# Tuning a nanobody against a nuclear transport factor 2 family protein

The target is a nuclear transport factor 2 family protein from Bacillaceae, possibly one domain of it: MKVSNVSNLVRQYFTAYETKNKKTLDVLLSENFQFNSPVDDHINKKAYLQRCWPSSKHIQAYDIQNLLADGNEAVIRYECWLKSGTSYRNMEYFKIVGDKIEEIDVYFGYDLRKEFFSSAEGGNDG

The starting binder is a nanobody: DVQLQASGGGSVQAGGSLRLSCVASQNIARADSNGWYRQVPGSQRERVALITQVNAVYAGSVEGRFTISRDNAKNSIYLQMNNLKPEDSAVYYCRASIDSRYWGQGTQVTVSS

A model of the two together, with the target as the first chain:
Amino acid sequence: MKVSNVSNLVRQYFTAYETKNKKTLDVLLSENFQFNSPVDDHINKKAYLQRCWPSSKHIQAYDIQNLLADGNEAVIRYECWLKSGTSYRNMEYFKIVGDKIEEIDVYFGYDLRKEFFSSAEGGNDG
Amino acid sequence: DVQLQASGGGSVQAGGSLRLSCVASQNIARADSNGWYRQVPGSQRERVALITQVNAVYAGSVEGRFTISRDNAKNSIYLQMNNLKPEDSAVYYCRASIDSRYWGQGTQVTVSS
Repeated sequence: MKVSNVSNLVRQYFTAYETKNKKTLDVLLSENFQFNSPVDDHINKKAYLQRCWPSSKHIQAYDIQNLLADGNEAVIRYECWLKSGTSYRNMEYFKIVGDKIEEIDVYFGYDLRKEFFSSAEGGNDG
Repeated sequence: DVQLQASGGGSVQAGGSLRLSCVASQNIARADSNGWYRQVPGSQRERVALITQVNAVYAGSVEGRFTISRDNAKNSIYLQMNNLKPEDSAVYYCRASIDSRYWGQGTQVTVSS
């Protein structure tokens, strides 16, 4: 798979979130999709769409800061701007198989969510 | 590297308006995001506005008063600032994210009471 195709799939994933387009997201994710994050680990596509997708309503925009792709893998660094007026920073790993996203691993950033950590302990997915 | 040149700052009385412009040396049509930040000496830069390929978002303190826009044909990013307040006084910086982050040189905005 060409590097430009991998980067485009990753960007389409975030655009689907920004536009609240669940149908596009469903098409982008493989039927063997696995999602990993500090709060939802080793969950499949069905669980991901039920548990994680609803948070999209709180998201205003993704400020993509770096997108690096090599082979069928990509890493993205971004800042998420929330409707509440707060923001957070994450890094995510993407694995592409065929023309579908097969795996996402999410790594939470700490510095913009310190109020969450002081009041709620262990950041939420948003 | 991408070079960004910000302009349009100046002095205005409270309640007035200014339009900031930021011209990029390279094509910004592929930028994942473009933004405006501001800084008062001795403080951290704060987020003012962000525009992506799909959305525009604003800090709460400027929402409803400021509008970010982008003109890809002119390689330019704009910030329309209306109903300015003294607390909006700062150096304003534009930023573009095109695989990496690039910053412009600042333009001073001074709002007097």

The site spans a helical surface, carrying the target's Arg11, Glu18 and Thr19, and strands carrying Gln60 to Gln65, Arg77, Glu79 and Trp81. The nanobody meets it with all three CDR loops and some framework. Numbering is sequential along each chain, rather than by an antibody scheme.

Every structure and binding effect here is computed, not measured. Each variant is compared with the parent, the best design so far.

## Arginine 101 to aspartate

Problem: Would arginine 101 to aspartate hurt the binder's predicted grip?

Solution: No, binding is expected to hold steady. In CDR3, Arg101 rests against the target's Gln65, near the like-charged Arg77. Aspartate removes that repulsion but only grazes Gln65, so the effects may cancel. The parent stays.

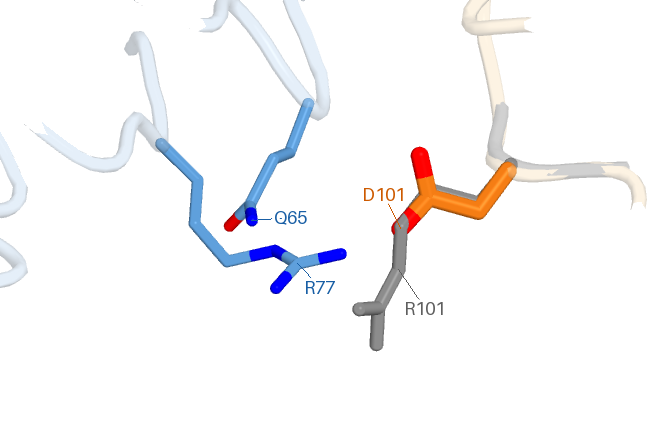
Arginine 101 to aspartate beside Gln65 and Arg77, with the old side chain gray, the new one orange and target residues blue. The close-ups each come from a single predicted structure, whose polar contacts are dashed; only those that persist from model to model count as bonds in the text.

## Tyrosine 58 to phenylalanine

Problem: How does tyrosine 58 to phenylalanine affect modelled recognition of the target?

Solution: Predicted recognition looks essentially the same. Either ring at this CDR2 position just brushes the target's Trp81, suggesting that the hydroxyl contributes little. The binder's Arg47 stops packing against the target's Glu79, at no evident cost. The mutation is not kept.

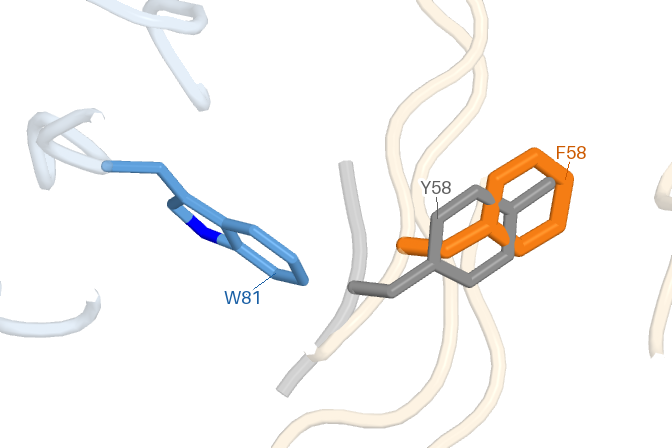
Tyrosine 58 to phenylalanine, with the target's Trp81.

## Leucine 50 to tyrosine

Problem: Predicted gain, loss or no change from leucine 50 to tyrosine?

Solution: A large predicted loss. Leu50 in CDR2 lies against the target's Asp63 and Trp81. The variant has no reliable bound structure, but a long, rigid ring may not fit where leucine does. Leucine stays.

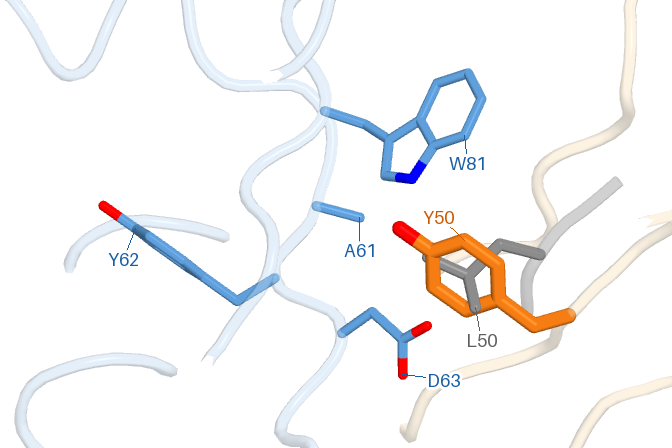
Leucine 50 to tyrosine, with the target's Ala61, Tyr62, Asp63 and Trp81.

## Asparagine 55 to tyrosine

Problem: Could asparagine 55 to tyrosine give a tighter modelled hold?

Solution: No, a much looser hold is predicted. Asn55 in CDR2 hydrogen-bonds to the target's Glu18 and the backbone of Gln60. The variant cannot be placed with confidence; a stiff aromatic side chain may be unable to reproduce that polar bridge. The parent stands.

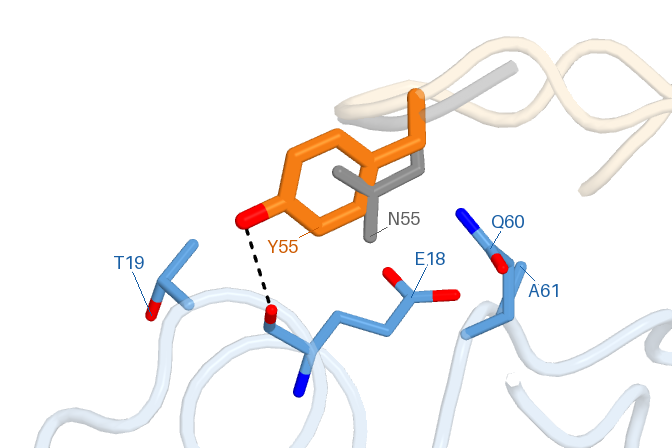
Asparagine 55 to tyrosine, with the target's Glu18, Thr19, Gln60 and Ala61.

## Aspartate 32 to tyrosine

Problem: Say whether aspartate 32 to tyrosine raises predicted binding.

Solution: It doesn't; predicted binding is flat. Asp32 in CDR1 packs against the target's Arg11 and Ile64 and forms a salt bridge with Arg11. Tyrosine gives up the bridge, extends the packing to Phe14, Glu18 and Tyr62, and hydrogen-bonds to Glu18 and the backbones of Phe14 and Thr15.

Elsewhere, the binder's Ile98 gains a backbone hydrogen bond to Arg11, while its Asp99 loses a salt bridge to Arg11 and its Leu50 leaves Trp81. The trade seems even, and aspartate stays.

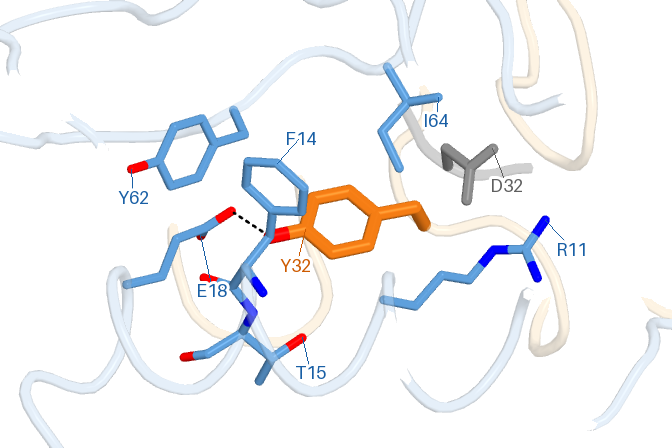
Aspartate 32 to tyrosine, with the target's Arg11, Phe14, Thr15, Glu18, Tyr62 and Ile64.

## Serine 33 to arginine

Problem: Is serine 33 to arginine predicted to strengthen or weaken binding?

Solution: It is predicted to weaken it greatly. Ser33 in CDR1 hydrogen-bonds to the target's Asp63. Arginine might seem a natural partner for an acid, but the variant yields no trustworthy pose, perhaps because the side chain is too long. Serine stays.

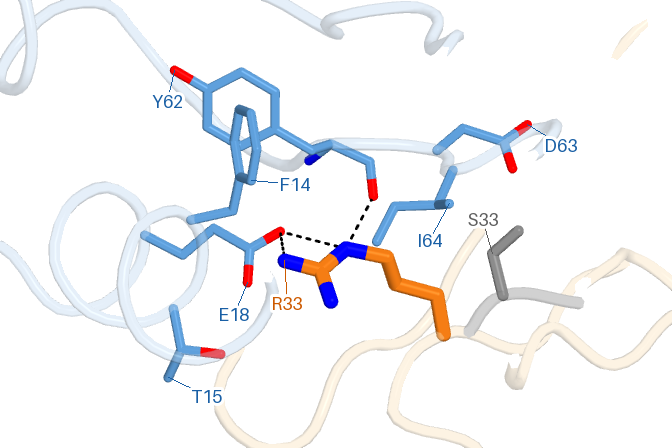
Serine 33 to arginine, with target residues including Glu18, Tyr62, Asp63 and Ile64.

## Threonine 52 to isoleucine

Problem: Would threonine 52 to isoleucine hurt the modelled grip?

Solution: Yes, it is expected to weaken binding sharply. Thr52 in CDR2 hydrogen-bonds to the target's Glu18. The variant's placement is uncertain, but isoleucine is larger and lacks a hydroxyl, so it could leave that acid without a partner. The mutation is dropped.

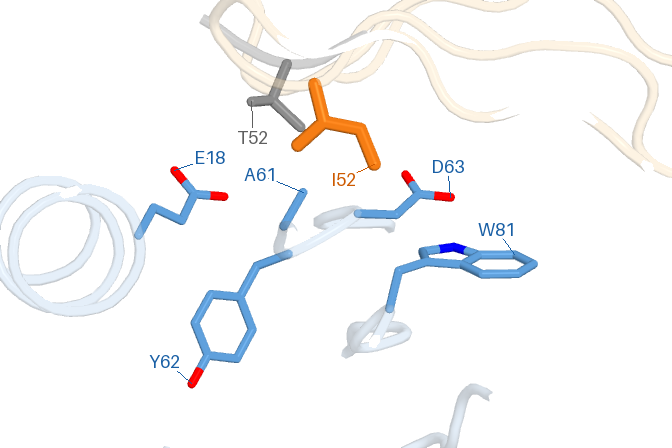
Threonine 52 to isoleucine, with target residues including Glu18, Tyr62 and Asp63.

## Valine 54 to lysine

Problem: What does valine 54 to lysine do to computed recognition?

Solution: Predicted recognition suffers. Val54 in CDR2 sits against Thr19 on the target's helix. With no dependable structure for the variant, the cause is unclear, though a flexible, charged chain may pack less well than compact valine. The parent is unchanged.

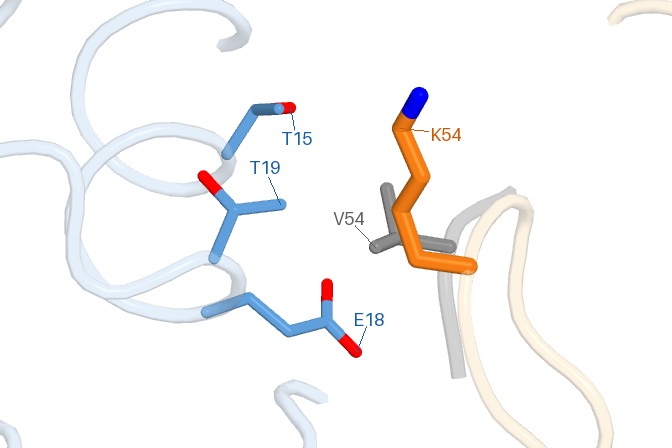
Valine 54 to lysine, with the target's Thr15, Glu18 and Thr19.

## Threonine 52 to arginine

Problem: Gain, loss or no change in modelled binding from threonine 52 to arginine?

Solution: A predicted loss. Arginine could in principle replace threonine's hydrogen bond to the target's Glu18 with a salt bridge, yet no convincing pose emerges. As with isoleucine, the extra bulk may be the obstacle. Threonine stays.

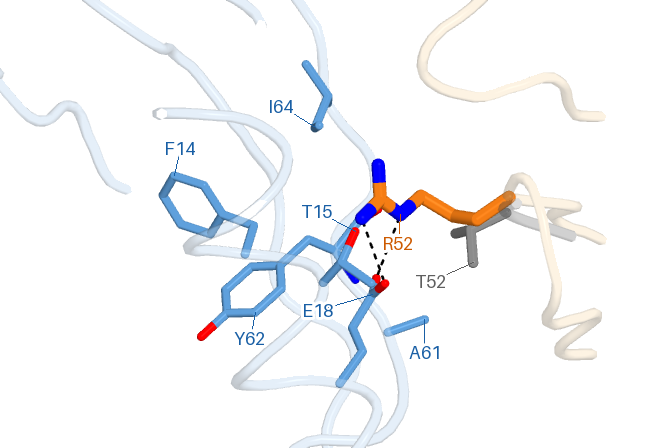
Threonine 52 to arginine, with target residues including Phe14, Glu18, Tyr62 and Ile64.

## Serine 97 to aspartate

Problem: Could serine 97 to aspartate tighten the predicted hold?

Solution: No, the predicted hold is far looser. Ser97 in CDR3 only skims the target's Asp63, Ile64 and Gln65. The variant has no reliable pose to inspect, but a negative charge so near Asp63 is a plausible cause. It is not kept.

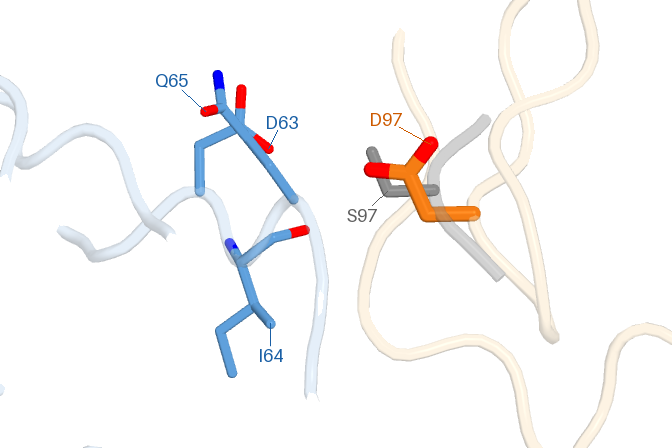
Serine 97 to aspartate, with the target's Asp63, Ile64 and Gln65.

## Aspartate 32 to leucine

Problem: Say whether aspartate 32 to leucine raises computed binding.

Solution: It doesn't; computed binding is level. Leucine keeps the packing on the target's Arg11 and Ile64 and adds Leu67, but the salt bridges to Arg11 from the binder's positions 32 and 99 disappear. The binder's Arg30 backbone now hydrogen-bonds to Arg11, and its Ser33 to the Ile64 backbone. As with tyrosine, new contacts appear to offset lost charge pairing. The parent stays.

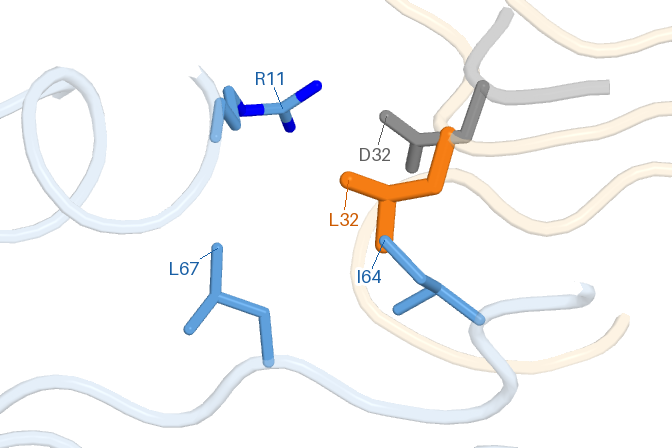
Aspartate 32 to leucine, with the target's Arg11, Ile64 and Leu67.

## Asparagine 55 to arginine

Problem: Is asparagine 55 to arginine predicted to strengthen or weaken binding?

Solution: It is predicted to strengthen it. Arginine keeps asparagine's hydrogen bond to the target's Gln60 backbone, forms a salt bridge with Glu18 and bonds to that residue's backbone too, despite approaching the like-charged Lys20. The binder's Arg47 trades its contacts with Glu79 for a hydrogen bond to the Gly85 backbone.

Given the result with tyrosine, this position seems to accept length when the side chain is flexible and rich in hydrogen-bond donors. This variant becomes the parent.

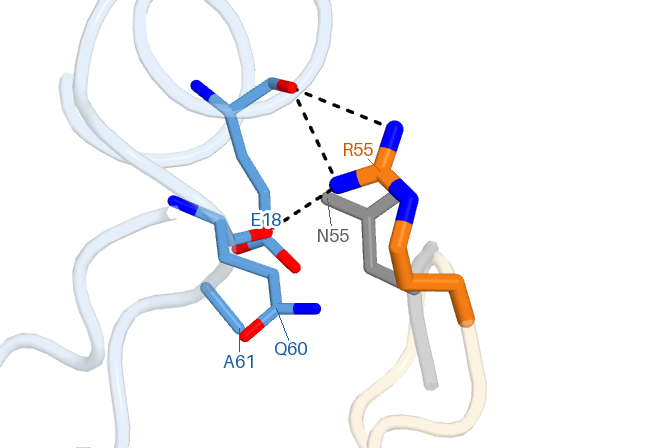
Asparagine 55 to arginine, with the target's Glu18, Gln60 and Ala61.

## Threonine 52 to lysine

Problem: Would threonine 52 to lysine hurt the new parent's predicted grip?

Solution: Yes, it is expected to weaken binding. Lysine replaces the hydrogen bond to the target's Glu18 with a salt bridge and bonds to the Tyr62 backbone, while the binder's Arg47 gains contacts with Glu79 and Ser87. However, the binder's Val54 comes away from Glu18 and Thr19, and its Arg55 loses the Glu18 backbone. Every replacement tried here is larger than threonine, and bulk may unseat the loop. Threonine stays.

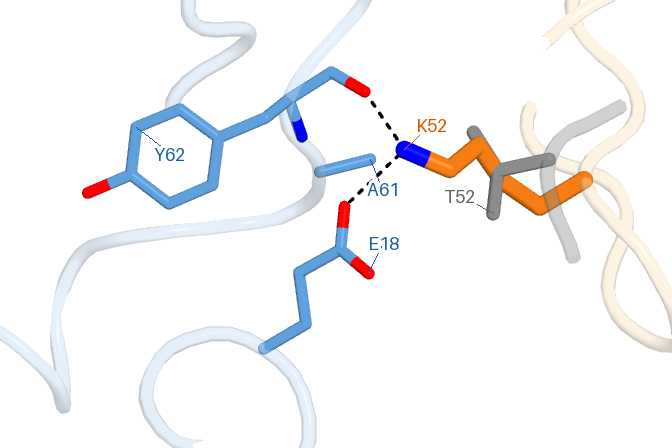
Threonine 52 to lysine, with the target's Glu18, Ala61 and Tyr62.

## Arginine 95 to lysine

Problem: How does arginine 95 to lysine affect modelled recognition?

Solution: Predicted recognition improves. Both residues at this CDR3 position form a salt bridge with the target's Asp63, so the contacts do not explain the difference. Lysine's smaller charged tip may simply fit better. The mutation joins Arg55 in the parent.

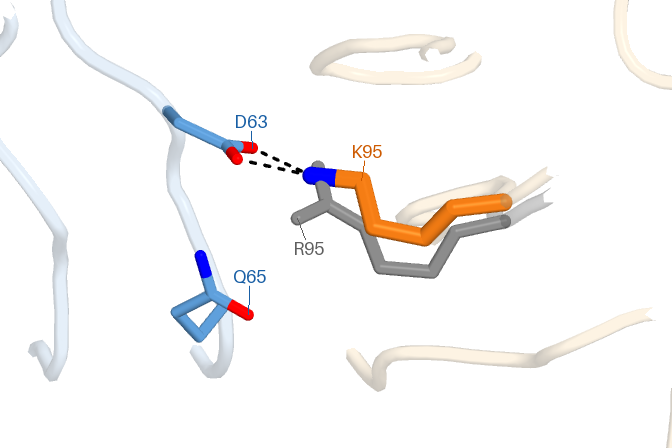
Arginine 95 to lysine, with the target's Asp63 and Gln65.

## Arginine 101 to glutamate

Problem: Predicted gain, loss or no change from arginine 101 to glutamate?

Solution: A predicted gain. In this parent, Arg101 packs against the target's Gln65 and hydrogen-bonds to it through side chain and backbone. Glutamate preserves all that and turns repulsion from Arg77 into a salt bridge, although it sits near the acidic Asp63. Its extra length may explain why it helps where aspartate does not, but the two are tested on different parents. Glu101 is carried forward.

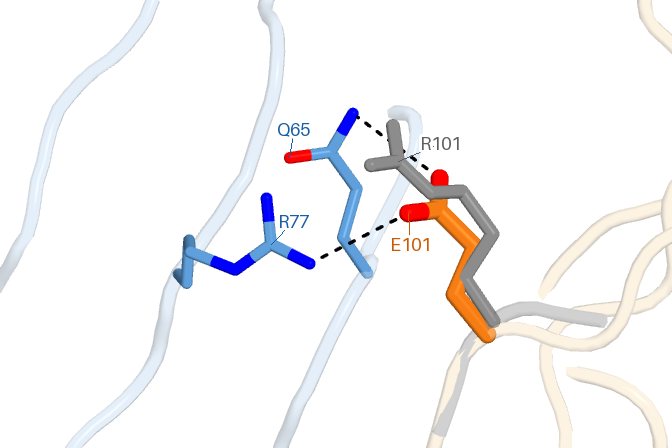
Arginine 101 to glutamate, with the target's Gln65 and Arg77.

## Valine 57 to alanine

Problem: Could valine 57 to alanine give a tighter computed hold?

Solution: No, the predicted hold stays similar. Val57 in CDR2 touches the target's Gln60, Ala61 and Trp81, and alanine loses only Ala61. The binder's Arg55 settles against Gln60, while its Glu101 drops a hydrogen bond to Gln65. Valine's full bulk seems dispensable, but the parent stays.

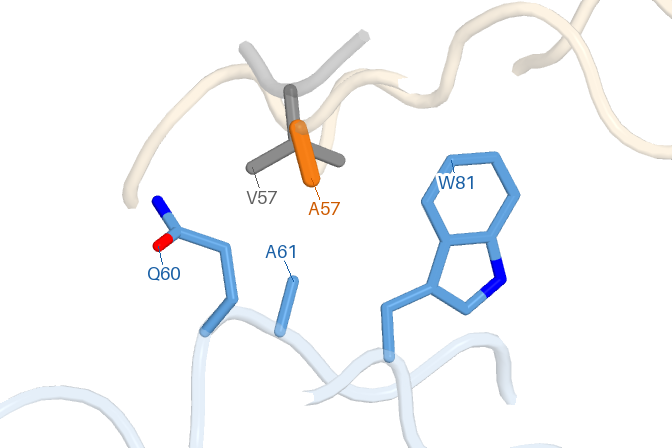
Valine 57 to alanine, with the target's Gln60, Ala61 and Trp81.

## Serine 33 to arginine on the updated parent

Problem: Say whether serine 33 to arginine raises predicted binding in this background.

Solution: It doesn't; it lowers predicted binding sharply. Serine packs against and hydrogen-bonds to the target's Asp63. Arginine instead forms a salt bridge with Glu18, bonds to the Tyr62 backbone and lies against Ile64.

The binder's Ile98 gains a backbone bond to Arg11, but its Thr52 and Val54 lose Glu18, and its Asp32 loses Ile64. Arginine appears to displace its neighbours' contacts, which fits its poor showing earlier. Serine stays.

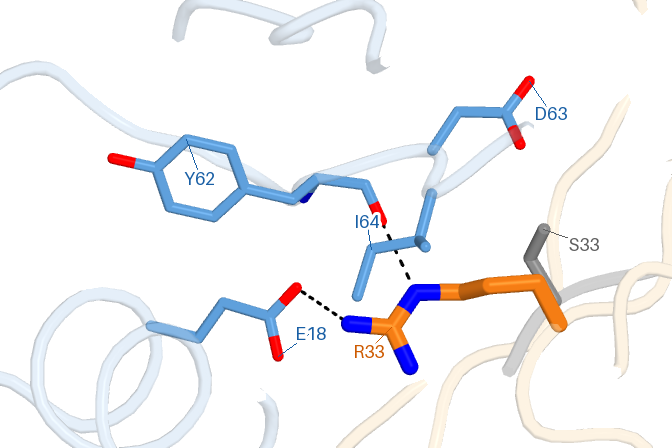
Serine 33 to arginine, with the target's Glu18, Tyr62, Asp63 and Ile64.

## Serine 100 to arginine

Problem: Is serine 100 to arginine predicted to strengthen or weaken binding?

Solution: Neither; predicted binding stays about the same. Both side chains at this CDR3 position make only glancing contact with the target's Gln65 and Asn66, so the added charge apparently finds no partner. The mutation is not kept.

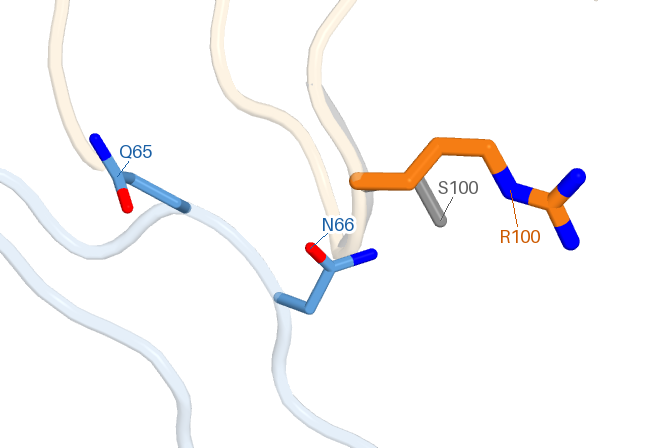
Serine 100 to arginine, with the target's Gln65 and Asn66.

## The best design

The best design combines asparagine 55 to arginine, arginine 95 to lysine and arginine 101 to glutamate: DVQLQASGGGSVQAGGSLRLSCVASQNIARADSNGWYRQVPGSQRERVALITQVRAVYAGSVEGRFTISRDNAKNSIYLQMNNLKPEDSAVYYCKASIDSEYWGQGTQVTVSS

It is predicted to bind far better than the starting nanobody, with moderate confidence in the modelled interface. In this structure, the binder's Arg55 keeps its bonds to the target's Glu18 and Gln60 backbones but no longer shows the salt bridge, and its Arg47 pairs with Glu79 again.

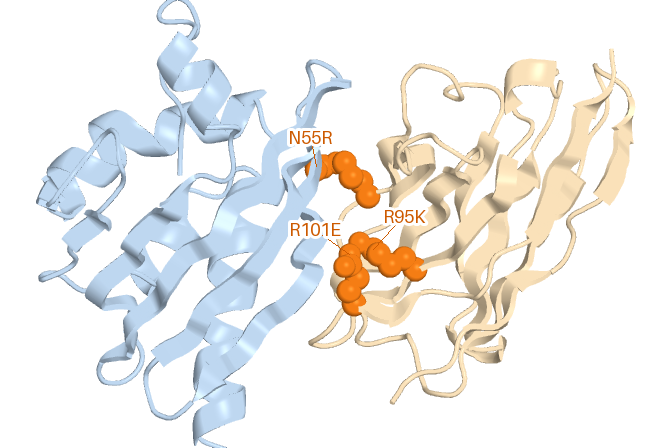
The whole final complex, with the target pale blue, the binder pale orange and side chains that differ from the start as orange spheres.

## What this target wants from a binder

The predictions favor a polar cluster around the target's Asp63, made of the binder's Ser33, Tyr37 and Lys95. Along the neighbouring stretch of strand, they favor serine at 97, bonding to the Ile64 backbone, and glutamate at 101, holding Gln65 while pairing with Arg77.

In CDR2, they favor leucine at 50 against Trp81, a small hydroxyl at 52 for Glu18, compact valine at 54 against Thr19, and a flexible arginine at 55 that reaches the target's backbone. The binder's Asp32 and Asp99 pair with Arg11, although position 32 also accepts leucine or tyrosine. Positions 57, 58 and 100 tolerate the changes tried.

The predictions argue against larger residues at 33 and 52, even when they form salt bridges, and against tyrosine at 50 or 55, lysine at 54 and aspartate at 97. A new charge pair appears to pay off only when the surrounding contacts largely survive.